# Substitutions in a nanobody against a Nautiliaceae protein

The target is a dinitrogenase iron-molybdenum cofactor biosynthesis domain-containing protein from Nautiliaceae.

Target sequence: MKIAFPTNNKKTIAQHIGLSKGFLIVDTDTNEKIYLENPVMKEVQEKHIKLNGDCGEHGLGTGRVVPPMLKEAGVDAFVGREFGEGMLGNLEYVGIKTIVTDETDIDSFIKNFKI

Starting nanobody, numbered sequentially: QVQLVESGGGSVQAGGSLRLSCAASGQTFSILAMGWFRQAPGKEREGVAALNTFPDRTYYADSVKGRFTVSLDNAKNTVYLQMNSLKPEDTALYYCAALAGFLPGTTTRRPRYYWGQGTQVTVSA

All structures and outcomes here are computed rather than measured, with binding judged from modelled interfaces.

## Trial 1

Binder R57 forms a salt bridge with target E85, while binder Y113 rests against target E43 and L60 and hydrogen-bonds to the L60 backbone. What do R57→K and Y113→F do?

Prediction: Predicted affinity is about the same, so the starting design remains the current lead. K57 keeps the salt bridge. F113 loses the hydrogen bond but adds contact with target V40 and V65, which may compensate.

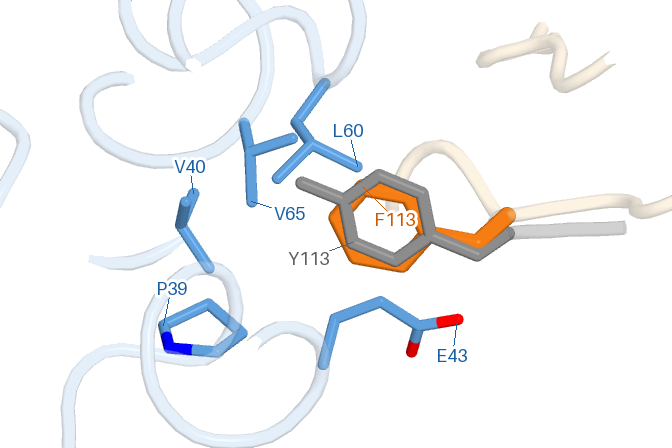
Y113→F beside target V40, E43, L60 and V65, with the old side chain gray, the new one orange and target residues blue. Only one of the repeated predictions is pictured each time, with dashes for its possible hydrogen bonds; the description keeps to bonds found in a majority of the models.

## Trial 2

In CDR2, binder T53 hydrogen-bonds through its backbone to target R64, which binder P55 only grazes. What follows from T53→W and P55→F?

Prediction: Predicted affinity is far lower, and the pair is discarded. No reliable binding pose emerges. Two large rings may crowd the loop near R64, though neither is tested alone.

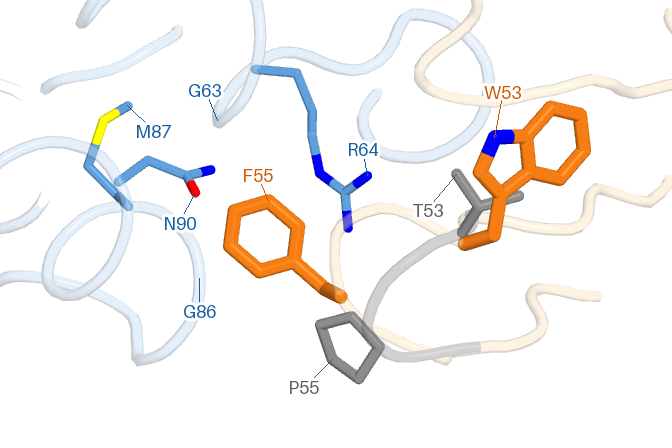
T53→W and P55→F, overlaid on the earlier pose, near target R64, M87 and N90.

## Trial 3

In CDR3, binder T106 makes no lasting target contact, and R110 just brushes target E72. How do T106→S and R110→K fare?

Prediction: There is little change in predicted affinity, and the current lead stays. Neither new residue engages the target steadily, so these conservative substitutions probably lie too far out to matter.

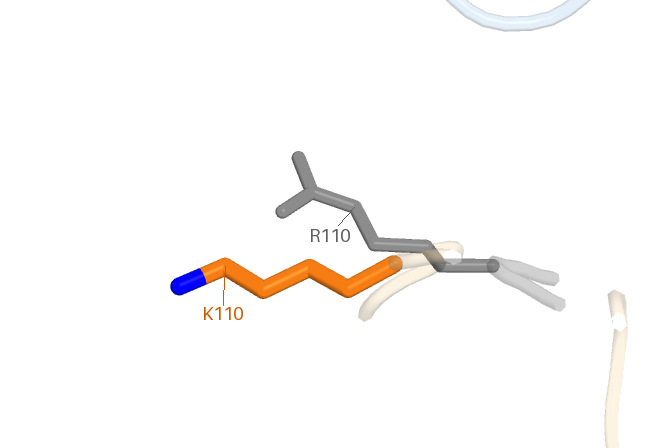
R110→K, with the old binder overlaid on the new pose and no target residue near enough to draw.

## Trial 4

Binder N52, in CDR2, lightly touches target H58 and R64. What happens with N52→H?

Prediction: This single substitution gives far lower predicted affinity and is dropped. The binder cannot be placed with confidence. Such faint contacts do not explain the loss, but asparagine may support the loop's shape or occupy a space too tight for a ring.

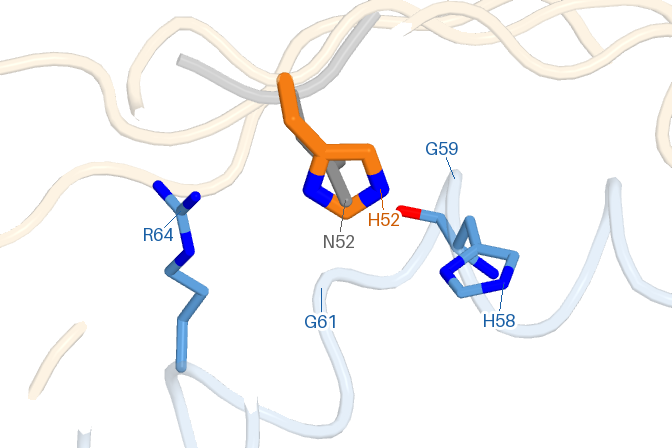
N52→H, overlaid on the earlier pose, near target H58, G59, G61 and R64.

## Trial 5

Binder L32, in CDR1, lies against target R64, and the backbone of binder F54 hydrogen-bonds to that arginine. What is the effect of L32→F and F54→W?

Prediction: Predicted affinity holds roughly level, and neither is kept. F32 still meets R64, while W54 loses the hydrogen bond and only skims target R64 and N90. The extra bulk seems to find little new surface.

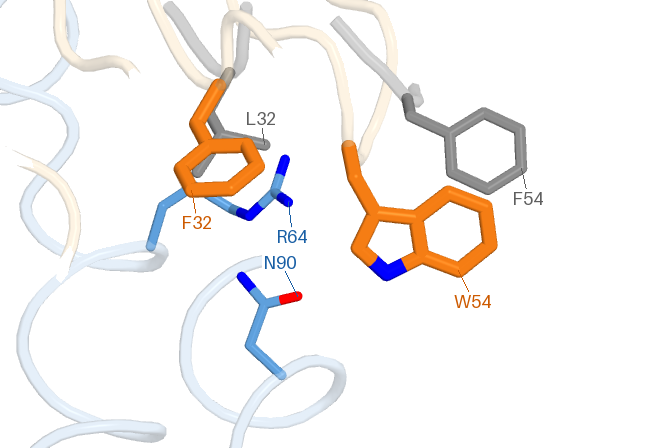
L32→F and F54→W beside target R64 and N90.

## Trial 6

Binder F54 has its backbone bond to target R64, and binder R110 its faint contact with target E72. Where do F54→E and R110→Y take the design?

Prediction: The current lead stands, with predicted affinity essentially unchanged. E54 preserves the bond, plausibly because a backbone interaction can survive a very different side chain. Y110 grazes target P39, and binder F37 loses contact with target I49.

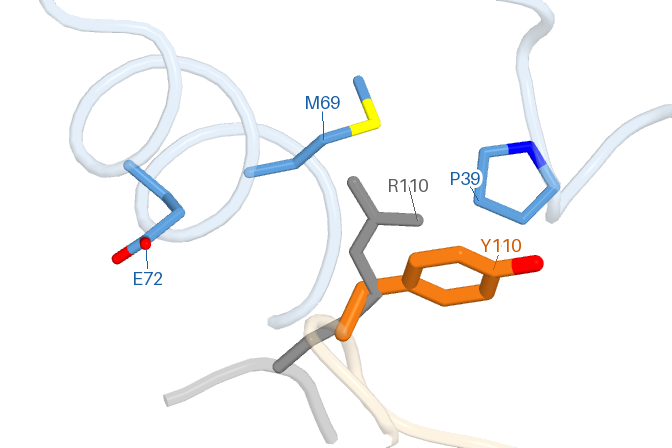
R110→Y near target P39, M69 and E72.

## Trial 7

Binder A50, in CDR2, scarcely reaches target C55, H58 and G59, while R109, in CDR3, leans on target E72. What comes of A50→I and R109→F?

Prediction: Predicted affinity is higher, making this the current lead. I50 fits against target C55 and G59, and F109 covers target V65, P68 and M69. Binder E46 also gains a salt bridge with target K50. Burying the nonpolar patch under F109 is a likely benefit, although this trial cannot separate the two substitutions.

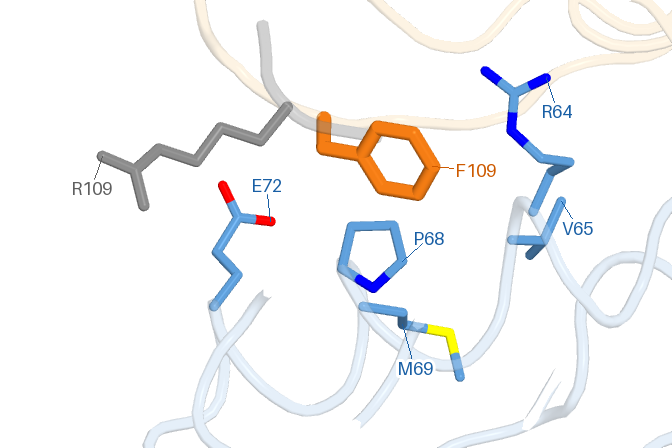
R109→F beside target V65, P68, M69 and E72.

## Trial 8

Binder I50 now contacts target C55 and G59. Binder Y113 touches target V40 and E43 and bonds to the L60 backbone. What about I50→L with Y113→D?

Prediction: Far lower predicted affinity rules this pair out, and no dependable pose is found. Aspartate removes the ring and would put a negative charge near target E43, a plausible cause, though leucine's different shape may contribute.

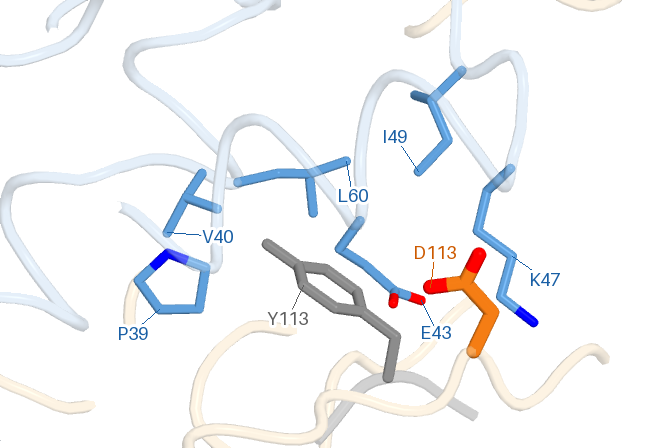
Y113→D near target V40, E43 and L60.

## Trial 9

Binder T53 hydrogen-bonds to target R64, and binder Y59, also in CDR2, lies across target D54, C55, H58 and G59. How does the design respond to T53→I and Y59→T?

Prediction: Predicted affinity is far lower, the pose is uncertain, and the current lead is retained. Isoleucine lacks threonine's hydroxyl, while threonine offers less surface than tyrosine. Either could unsettle CDR2.

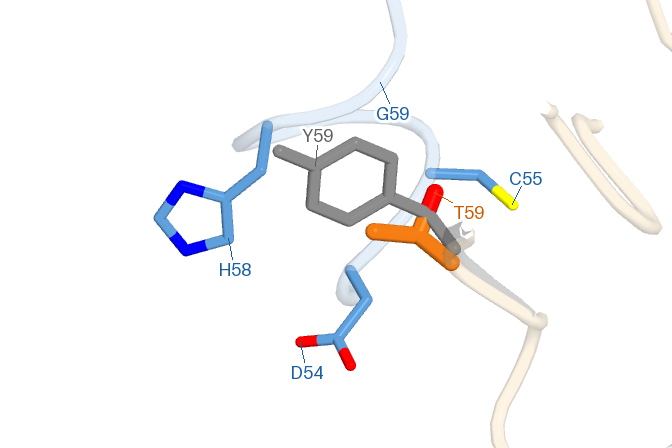
Y59→T, overlaid on the earlier pose, near target D54, C55, H58 and G59.

## Trial 10

Binder L99, in CDR3, sits against target G61 and V65. What does shortening it with L99→V do?

Prediction: The result is higher predicted affinity, and V99 joins the current lead. Valine keeps only the V65 contact, but its surroundings adjust. Binder L32 gains a backbone bond to target R64, binder N52 settles against that arginine, and Y113 regains packing with target L60. The E46 salt bridge and the backbone bonds from binder R45 to target H48 and binder T53 to target R64 are lost. The smaller residue may let the surfaces seat better overall.

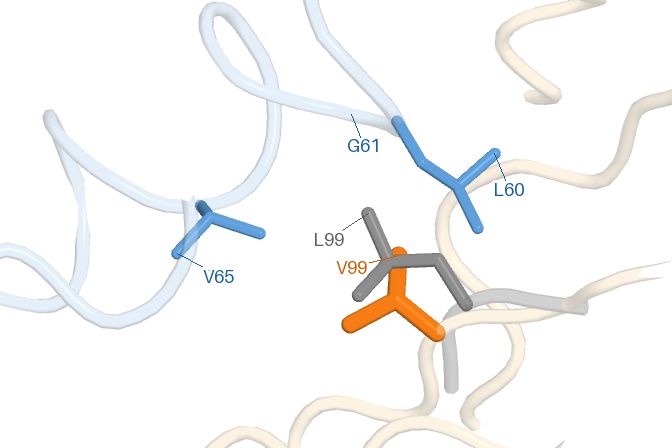
L99→V beside target L60, G61 and V65.

## Trial 11

Binder F109 covers target V65, P68 and M69, with a backbone bond to E72. Binder Y113 contacts target E43 and L60 and bonds to the latter's backbone. What do F109→L and Y113→F bring?

Prediction: Predicted affinity is lower, so both are set aside. L109 only brushes target M69 and E72, while F113 meets target P39, V40, E43 and L60 without the hydrogen bond. Since Y113→F is tolerated in trial 1, the lost ring at 109 is the likelier cause.

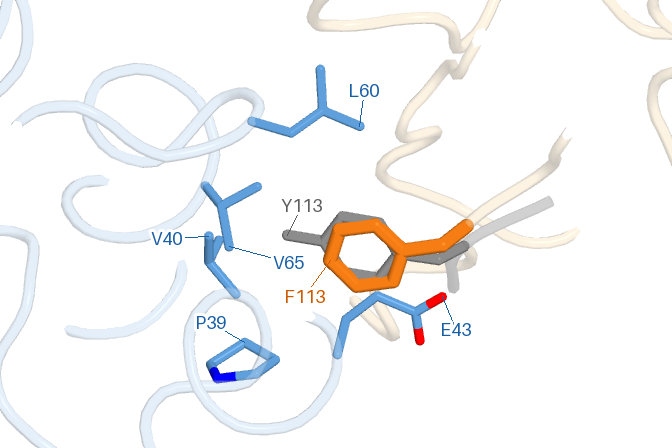
Y113→F beside target P39, V40, E43 and L60.

## Trial 12

Binder I50 rests on target C55 and G59, and binder F54 bonds through its backbone to target R64. How do I50→A and F54→Y compare?

Prediction: Predicted affinity comes out higher, and both enter the current lead. A50 contacts target H58, and Y54 keeps the backbone bond. In the framework, binder F37 gains contact with target G56, and R45 recovers its backbone bond to target H48. Alanine may leave room for this fit, though its share is not isolated. The reversal also suggests that F109 drives the gain in trial 7.

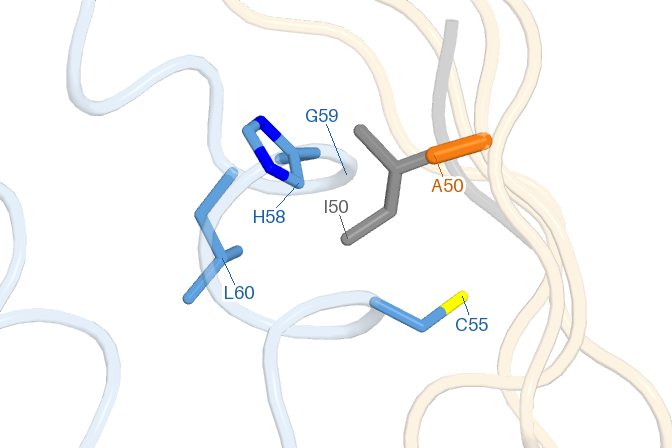
I50→A beside target C55, H58 and G59.

## Trial 13

Binder F109 still covers target V65, P68 and M69, while binder Y113 meets target V40, E43 and L60. What happens with F109→K and Y113→F?

Prediction: The pair is rejected, with far lower predicted affinity. K109 forms a salt bridge with target E72 but leaves the nonpolar patch, and F113 keeps its packing without the hydrogen bond. A charge pair probably cannot repay the lost hydrophobic burial.

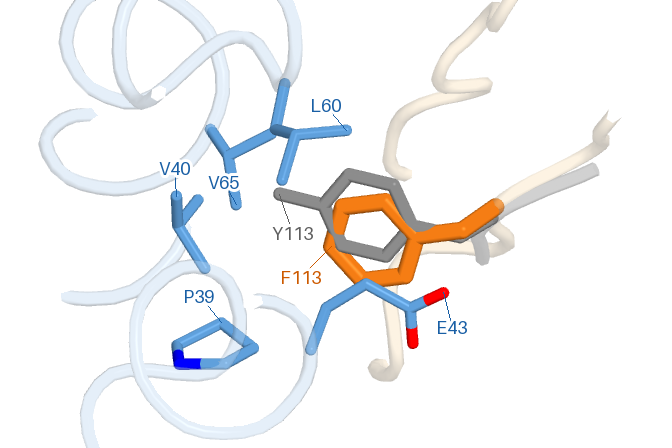
Y113→F near target P39, V40, E43 and L60.

## Trial 14

Binder T108, in CDR3, has only a glancing contact with target E72. Binder Y113 lies against target V40, E43 and L60. What results from T108→R and Y113→D?

Prediction: Predicted affinity is far lower, with no trustworthy pose, and the current lead stays. Y113→D is shared with trial 8, strengthening the suspicion that an acid is unwelcome beside target E43. The role of R108 is unresolved.

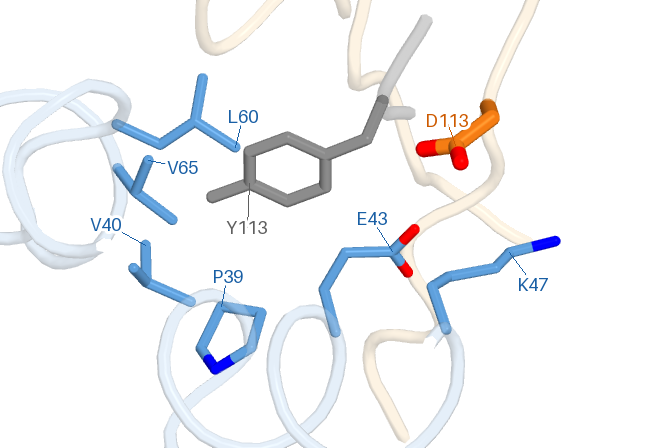
Y113→D near target V40, E43, K47 and L60.

## Trial 15

Binder A33, in CDR1, just reaches target H58 and G61, and binder T108 skims target E72. What do A33→P and T108→G do?

Prediction: They leave predicted affinity far lower and are not kept. No firm pose is available to explain why. Proline restricts the backbone and glycine loosens it, so either might distort a binding loop.

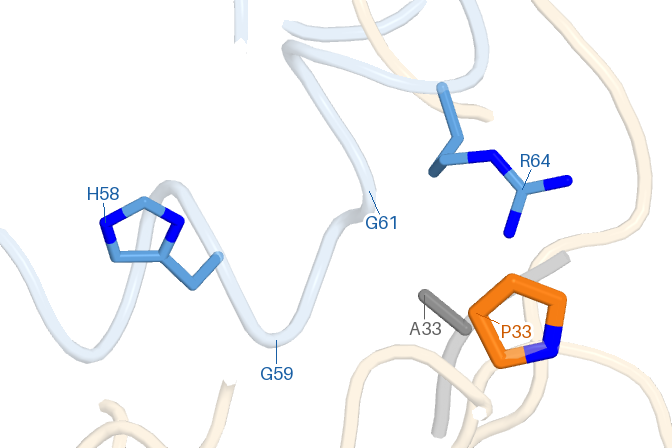
A33→P, overlaid on the earlier pose, near target H58, G59, G61 and R64.

## Trial 16

Binder Y59 now rests on target H58, and binder F109 on target V65, P68 and M69. How do Y59→T and F109→H fare?

Prediction: Lower predicted affinity leaves the current lead in place. T59 touches target D54, C55 and H58 and hydrogen-bonds to H58. H109 keeps target P68 and the backbone bond to E72 but loses V65 and M69, suggesting that a polar ring suits the patch less well. Because T59 permits a pose here, T53→I looks more suspect in trial 9.

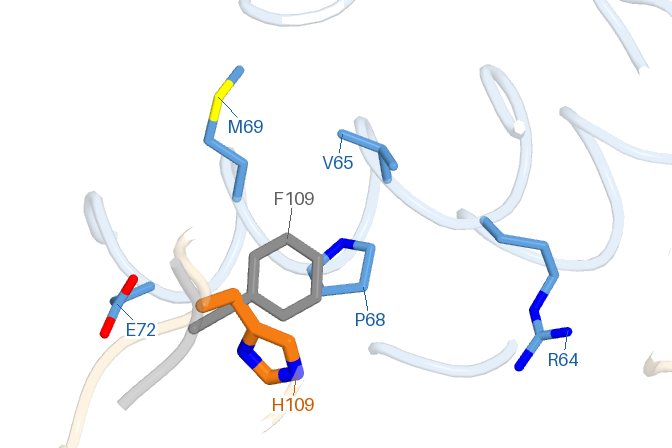
F109→H beside target V65, P68, M69 and E72.

## Trial 17

Binder Y59 contacts target H58, while binder Y113 spans target V40, E43 and L60 and bonds to the L60 backbone. What follows from Y59→V and Y113→V?

Prediction: Predicted affinity is far lower, and neither is adopted. V59 touches target D54, C55 and H58, but V113 loses V40 and the hydrogen bond. Binder F37, E44 and R45 also lose contacts, so removing the rings may shift the framework's fit.

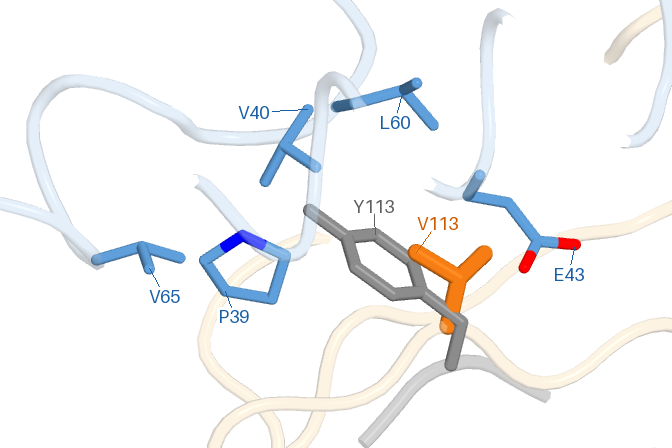
Y113→V beside target V40, E43 and L60.

## What this target wants

The best design comes from trial 12 and carries F54→Y, L99→V and R109→F. Its predicted affinity is far higher than the starting design's, and its interface is modelled with confidence.

Final sequence: QVQLVESGGGSVQAGGSLRLSCAASGQTFSILAMGWFRQAPGKEREGVAALNTYPDRTYYADSVKGRFTVSLDNAKNTVYLQMNSLKPEDTALYYCAAVAGFLPGTTTFRPRYYWGQGTQVTVSA

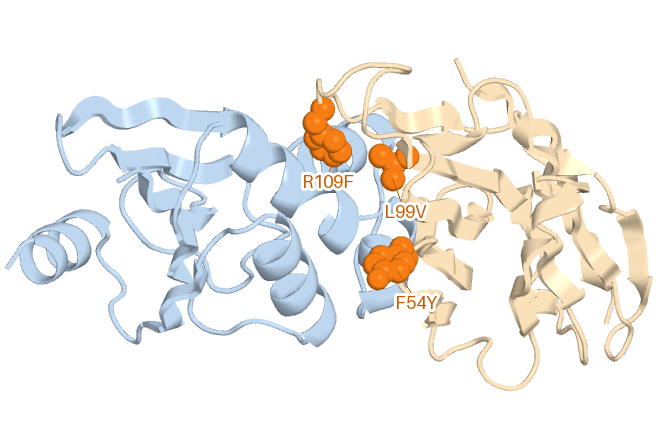
The final complex, with the target pale blue, the binder pale orange and side chains that differ from the start as orange spheres.

The predictions favor a CDR3 with phenylalanine at 109 over target V65, P68 and M69, a compact valine at 99, and an aromatic ring at 113, where tyrosine also bonds to the target's L60 backbone. Around target R64 and H58, they favor keeping binder N52, T53 and Y59, with alanine sufficient at 50. Position 54 accepts varied side chains.

The framework also carries the modelled interface, although no trial varies it. Binder F37 and W115 supply rings against target I49 and L60, and binder R45 pairs its backbone with those of target H48 and K50.

The predictions disfavor histidine at binder position 52. On the less direct evidence of paired substitutions, they also disfavor leucine, histidine or lysine at 109, aspartate or valine at 113, larger nonpolar residues at 53, and proline at 33 combined with glycine at 108.